# Designing a minibinder against a DUF4406 domain protein

The site on this DUF4406 domain-containing protein from Sphingobacteriaceae posed a mixed chemical problem: a hydrophobic patch spread across helices, bordered by charged side chains and exposed backbone. A binder had to cover the nonpolar surface while offering partners to any polar groups it shielded from water.

Target sequence: MNKPKLYISGAITGKPDLNRTKFANATKTFRDLGYIVVNPHEICYDLKEDEWNQCMRRCIIALMDCDTVILLDDWQSSTGATVEYQLAFGIGMEVFNIDLFLKCIQP

Starting binder, 67 residues: MNEFKIRALAKVAGMSVEEVREFIRENPGKVFSEIGELLAERDGVDADDMLDQLILELFKAARRRLQ

Backbone model:
């Protein structure tokens, strides 16, 4: 099985409940399809919001070991998600909008 | 096909491209973290500090490509 490992990227800061439901829904959707999925909220579940340096380290480490970044529809409104996009693209990772990726993998 | 990622990892880790390719083949899904831990053990430094340094170098490399 050669499914890519997915990193879910999107807006967190300034969103209601830090967008946890949106990330969780995307994560469940792909896991139900058999993908290995990294959800930033799961990586940082035990960290307080003032421990963002440690959360960022964990997330970048996880992103580096993923094959593909999946961009949620609100990613452009976030400086943090934009930085993740720029890193991923700059080191040659594949990047897809979530709706496009879903169309490509479903009949 | 992740030629840029392989080259970026090799550069920031001080490894050859062939070493990185073999490491990816043997450690799918956790190559970056395992490289960081290997280098931290080799240099006798804290693994989180080594990974932070590698992450900084990756951002520098990514920024250069985007220029």
């Amino acid at each position: 099985m050669n499914k890519p490992k997915l990193y879910i990227s999107g807006a967190i800061t300034g969103k209601p409940d830090l967008n946890r439901t949106k990330f969780a829904n995307a994560t469940k959707t792909f896991r139900d399809l058999g993908y290995i999925v990294v959800n930033p909220h799961e990586i940082c579940y035990d960290l307080k919001e003032d421990e963002w340096n440690q959360c960022m380290r964990r997330c970048i480490i996880a992103l580096m070991d993923c094959d593909t970044v999946i961009l949620l529809d609100d990613w452009q409104s976030s400086t943090g998600a934009t930085v993740e996009y720029q890193l991923a693209f700059g080191i040659g990772m594949e990047v897809f909008n979530i709706d496009l990726f879903l169309k490509c993998i479903q009949p | 096909m992740n030629e840029f990622k392989i080259r970026a990892l090799a550069k920031v880790a001080g490894m050859s491209v062939e070493e990185v390719r073999e490491f990816i083949r043997e450690n799918p899904g956790k190559v970056f973290s395992e490289i960081g831990e290997l280098l931290a053990e080799r240099d006798g430094v804290d693994a989180d500090d080594m990974l932070d340094q590698l992450i900084l170098e990756l951002f520098k490399a990514a920024r250069r490509r985007l220029q």

All structures were computed models, and all binding outcomes were predictions drawn from them, not measurements.

The binder's helix 4 laid Leu51, Ile55, Leu58, Phe59, Ala62 and Leu66 across the patch, while its Asp52 formed a salt bridge with target Arg57. Binder Lys5 and Phe32 reached target Met64 from helices 1 and 3. Each mutant was made from, and compared with, the working design, meaning the best sequence so far.

## Q53R

Once Q53R was made, the predicted interaction stayed about as strong as in the starting design. Neither glutamine nor arginine at this helix 4 position held a lasting contact with the target, which probably explained why the added charge mattered little. The swap was set aside.

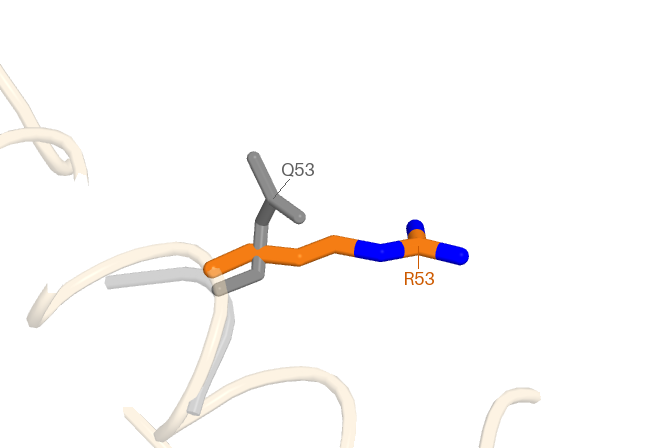
Q53R, with the old side chain gray and the new one orange; target residues, blue in close-ups, were too distant to draw. These views use one predicted model apiece and draw its polar contacts as dashes; some don't hold up in repeat predictions, and the text doesn't count them.

## L56A

For the L56A mutant, predicted affinity stayed roughly level. Binder Leu56, also on helix 4, had no steady partner on the target, and neither did alanine, so shortening it apparently cost no interface packing. The working design kept leucine.

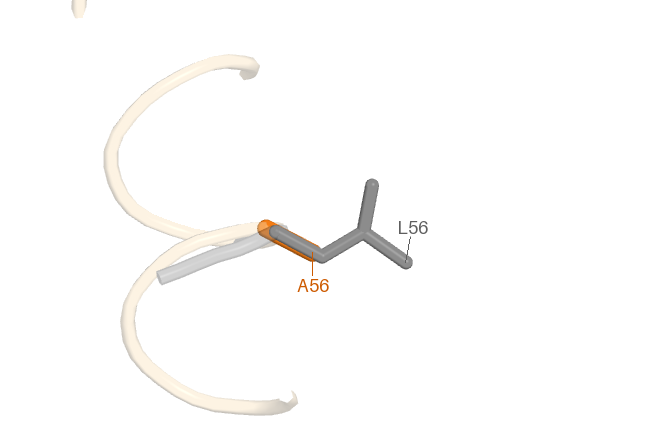
L56A, with no target residue near enough to draw.

## D48I

The D48I mutant looked like a far worse binder in the model. Binder Asp48 on helix 4 had rested against target Arg57, whereas the mutant could not be placed reliably on the target. Isoleucine removed a negative charge beside that positive side chain, a plausible cause, and the swap was dropped.

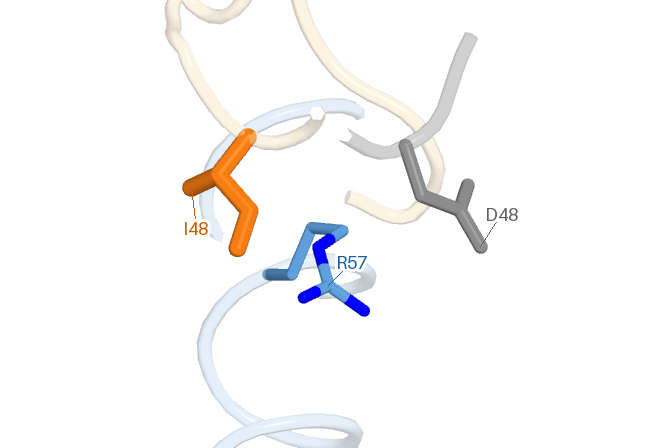
D48I overlaid on the working design's pose, with target Arg57.

## F4R, F32L and L58F

Together, F4R, F32L and L58F appeared highly detrimental to predicted binding. Binder Phe4 had only grazed target Ile91 and Gly92, but binder Phe32 and Leu58 had both packed against target Met64. The mutant had no dependable binding geometry. Shrinking one of those partners while enlarging the other may have spoiled the fit, although no single swap could be blamed.

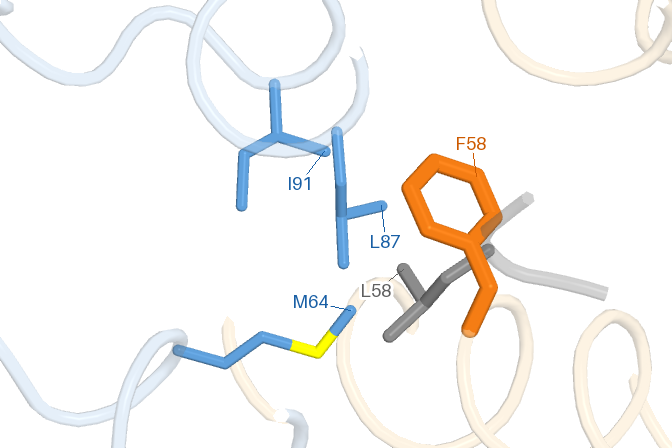
L58F with target Met64, Leu87 and Ile91.

## K5Y, S33E and D48I

Once K5Y, S33E and D48I were made, the modelled interaction was severely undermined, leaving the binder's placement uncertain. Binder Lys5 had hydrogen-bonded to the backbone of target Met64 and Cys66, an arrangement tyrosine would struggle to copy. Replacing binder Ser33 with glutamate also risked repelling target Asp65. However, D48I had been very damaging alone, so the cost of its companions remained unknown.

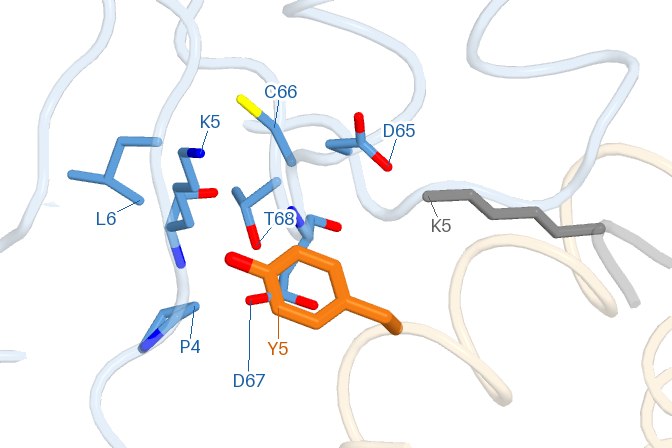
K5Y overlaid on the working design's pose, with target residues including Lys5, Asp65 and Cys66.

## A62L

For the A62L mutant, predicted affinity fell. Binder Ala62 on helix 4 had nestled against target Leu87 and Gly90, and leucine gave no trustworthy bound arrangement. Glycine lacks a side chain and lets a neighbouring helix approach closely, so there was probably room for a methyl group but little more.

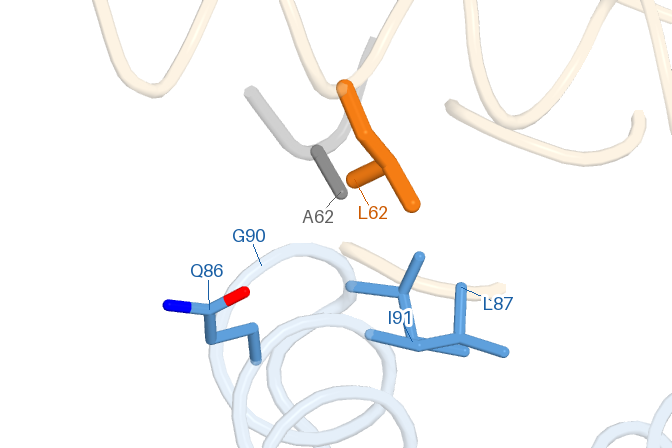
A62L with target Gln86, Leu87, Gly90 and Ile91.

## D48A

The D48A mutant was predicted to be a far worse binder. No reliable contacts could be assigned in place of the one between binder Asp48 and target Arg57. Since small alanine and branched isoleucine both fared badly, losing the carboxylate was a likelier explanation than crowding.

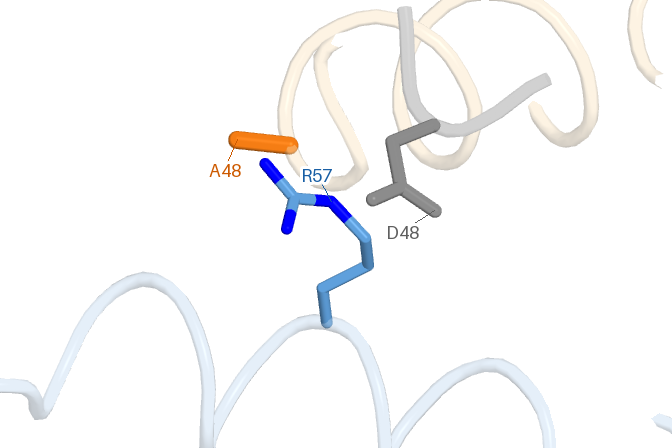
D48A overlaid on the working design's pose, with target Arg57.

## G29R, K30Y and F32M

The combination of G29R, K30Y and F32M appeared very harmful to computed binding. Binder loop residues Gly29 and Lys30 had brushed target Asp65, while binder Phe32 covered target Ile61 and Met64. The mutant found no convincing position. The loop may have needed glycine's flexibility, or the patch an aromatic ring, but these possibilities were not separated.

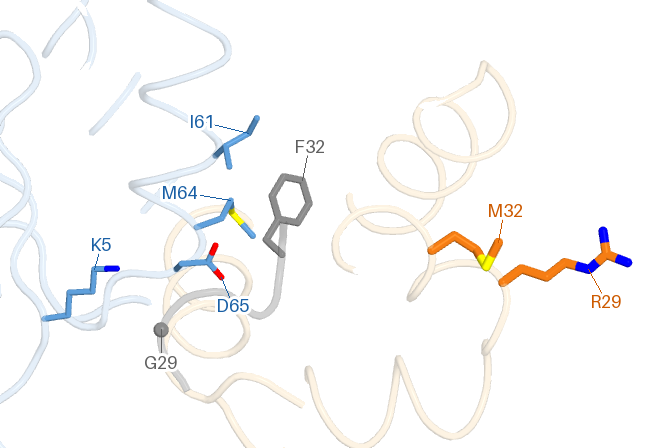
F32M and G29R overlaid on the working design's pose, with target Lys5, Ile61, Met64 and Asp65.

## F32D, A62F and L66G

With F32D, A62F and L66G in place, the predicted interaction was greatly weakened, and its geometry was unresolved. Each swap carried a plausible cost. Aspartate brought charge to where binder Phe32 had met nonpolar surface, and phenylalanine added bulk near target Gly90. Glycine deleted the side chain that had lain against target Gln86, Phe89 and Gly90.

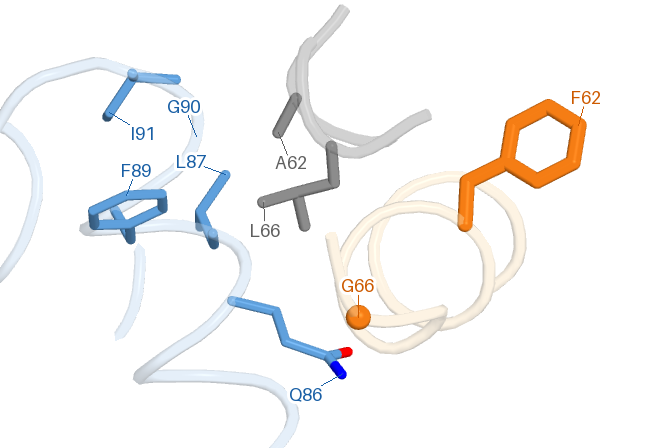
A62F and L66G overlaid on the working design's pose, with target Gln86, Leu87, Phe89, Gly90 and Ile91.

## N2S, F32L and I55K

For the mutant carrying N2S, F32L and I55K, expected affinity dropped. Binder Asn2 had only skimmed the target, whereas binder Phe32 and Ile55 had packed against target Ile61 and Ile60, respectively. The new complex was too uncertain to interpret. Burying lysine's charge or losing the ring could have contributed. The starting sequence remained the working design.

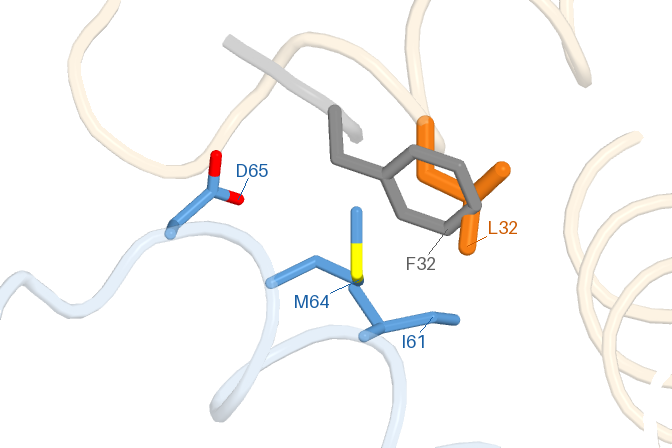
F32L overlaid on the working design's pose, with target Ile61, Met64 and Asp65.

## V31L

The V31L mutant looked like a far better binder in the model. Binder Val31, in the loop before helix 3, had hydrogen-bonded through its backbone to target Asp65, while the longer leucine packed against that residue instead.

Hydrogen bonds also appeared elsewhere: from binder Asn2 to the backbone of target Ile91, from binder Ser33 to target Asp65, and between the backbone of binder Asp48 and target Arg57. Meanwhile, binder Leu9 lost contact with target Met64, and binder Phe32 with target Ile61. The extra carbon seemed to reseat the binder, trading some packing for polar contacts. This mutant became the working design.

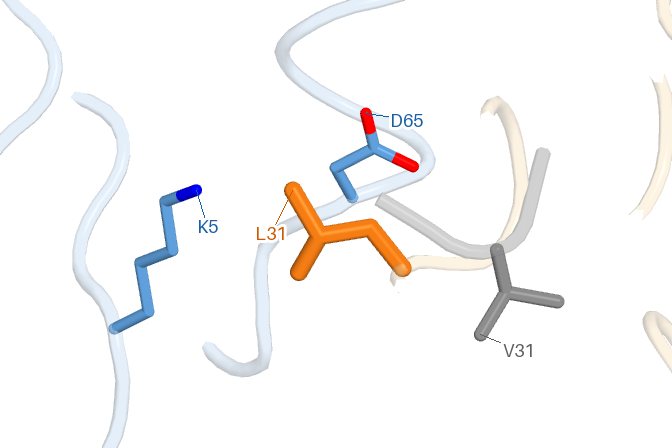
V31L with target Lys5 and Asp65.

## L9M, Q53R and L54I

Together, L9M, Q53R and L54I appeared beneficial to predicted binding. None of these positions, on binder helices 1 and 4, touched the target steadily before or after, and binder Ile55 lost a contact with target Met64. The contacts therefore did not explain the gain. Q53R alone had been neutral, though in a different background. All three swaps joined V31L in the working design.

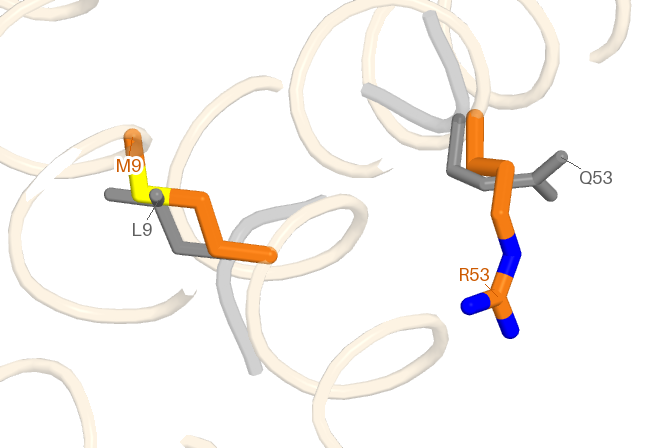
L9M and Q53R, with no target residue near enough to draw.

## F32N, I55L and L58V

Once F32N, I55L and L58V were made, the computed interaction was badly undermined. Binder Phe32 had contacted target Met64, binder Ile55 had covered target Ile60 and Ile61, and binder Leu58 had bridged target Met64 and Ile91. No well-defined complex emerged afterwards. A polar replacement for the ring, combined with reshaped aliphatic side chains, probably disrupted the central packing.

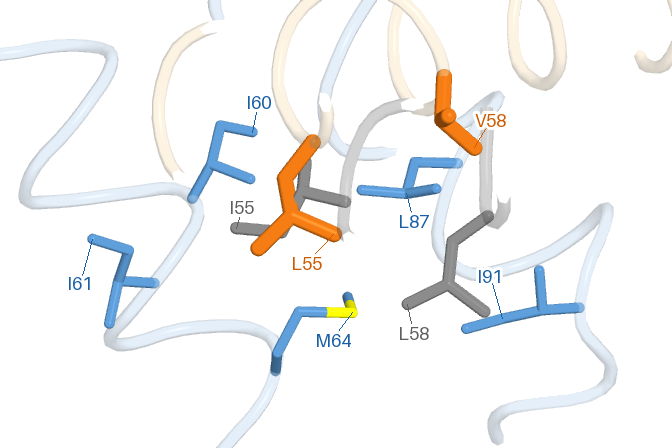
L58V and I55L overlaid on the working design's pose, with target Ile60, Ile61, Met64, Leu87 and Ile91.

## F4Y, L58P and F59M

For the mutant combining F4Y, L58P and F59M, predicted affinity fell sharply. Binder Tyr4 kept phenylalanine's contact with target Ile91 and added Gly90. However, binder Pro58 lost target Met64 and retained only Ile91, while binder Met59 lost target Val83 and Leu87 and retained only Ile60. Binder Leu66 also parted from target Gly90. Thinner packing, perhaps compounded by proline distorting helix 4, offered a likely explanation.

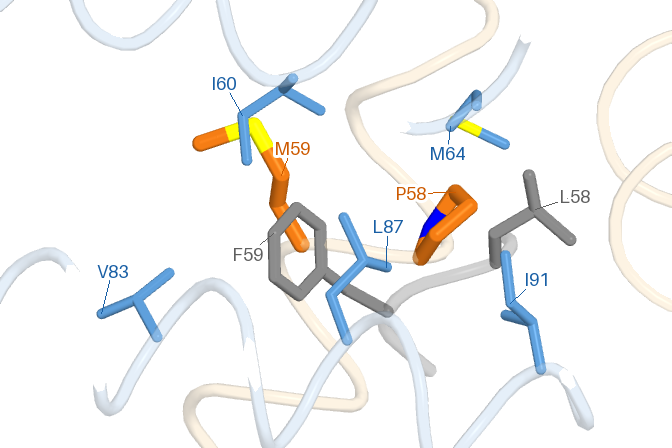
F59M and L58P with target Ile60, Met64, Val83, Leu87 and Ile91.

## F32V, D52Q and L58I

The mutant with F32V, D52Q and L58I was modelled as a much poorer binder, without a reliable placement. Neutral glutamine could not reproduce the salt bridge from binder Asp52 to target Arg57. The other swaps put beta-branched side chains at positions that had packed against target Met64. Either change in chemistry could have mattered.

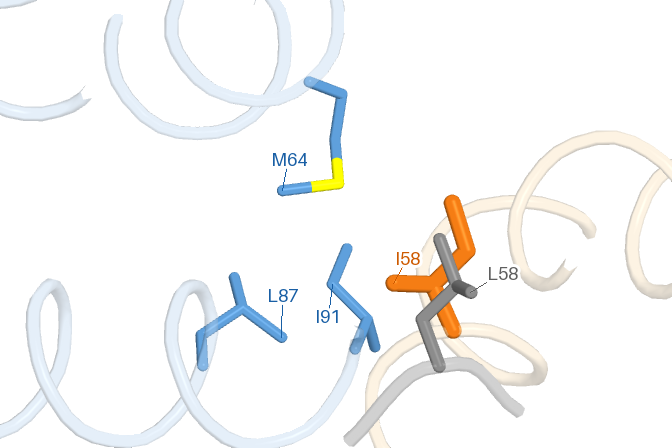
L58I with target Met64, Leu87 and Ile91.

## S33D, F59I and A62T

Jointly, S33D, F59I and A62T appeared strongly detrimental to predicted binding, and the new contacts could not be established. Binder Ser33 had hydrogen-bonded to target Asp65, which another aspartate would tend to repel. Isoleucine probably could not span target Ile60, Val83 and Leu87 as binder Phe59 had, and threonine may have crowded target Gly90. None was kept.

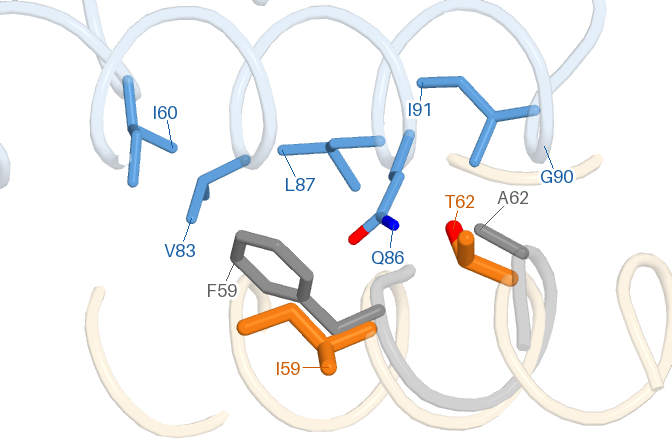
A62T and F59I with target Ile60, Val83, Gln86, Leu87, Gly90 and Ile91.

## The final design

The best design carried L9M, V31L, Q53R and L54I. It had a confidently modelled interface and was predicted to bind far better than the start.

Final sequence: MNEFKIRAMAKVAGMSVEEVREFIRENPGKLFSEIGELLAERDGVDADDMLDRIILELFKAARRRLQ

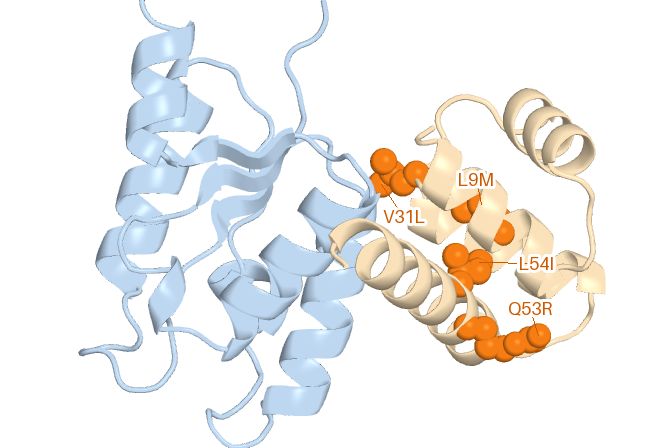
The final complex, with the target pale blue, the binder pale orange and side chains differing from the start as orange spheres.

## What this target wanted from a binder

The predictions favored a hydrophobic centre of binder Phe32, Ile55, Leu58 and Phe59, extended by Leu66, with a small Ala62 facing target Gly90. Every mutant that replaced binder Phe32, Ile55, Leu58 or Phe59 fared worse, although each carried other swaps too.

Around that centre, they favored acidic binder Asp48 and Asp52 near target Arg57, and binder Leu31 and the small hydrogen-bond donor Ser33 beside target Asp65. Binder Asn2, Lys5 and Arg65 supplied hydrogen bonds to the target's backbone.

Single swaps gave the clearest advice for the binder: prefer leucine to valine at 31, keep aspartate at 48 and avoid bulk at 62. More tentatively, the combined swaps argued against charged or smaller side chains in the hydrophobic centre, proline within helix 4, and acids facing target Asp65.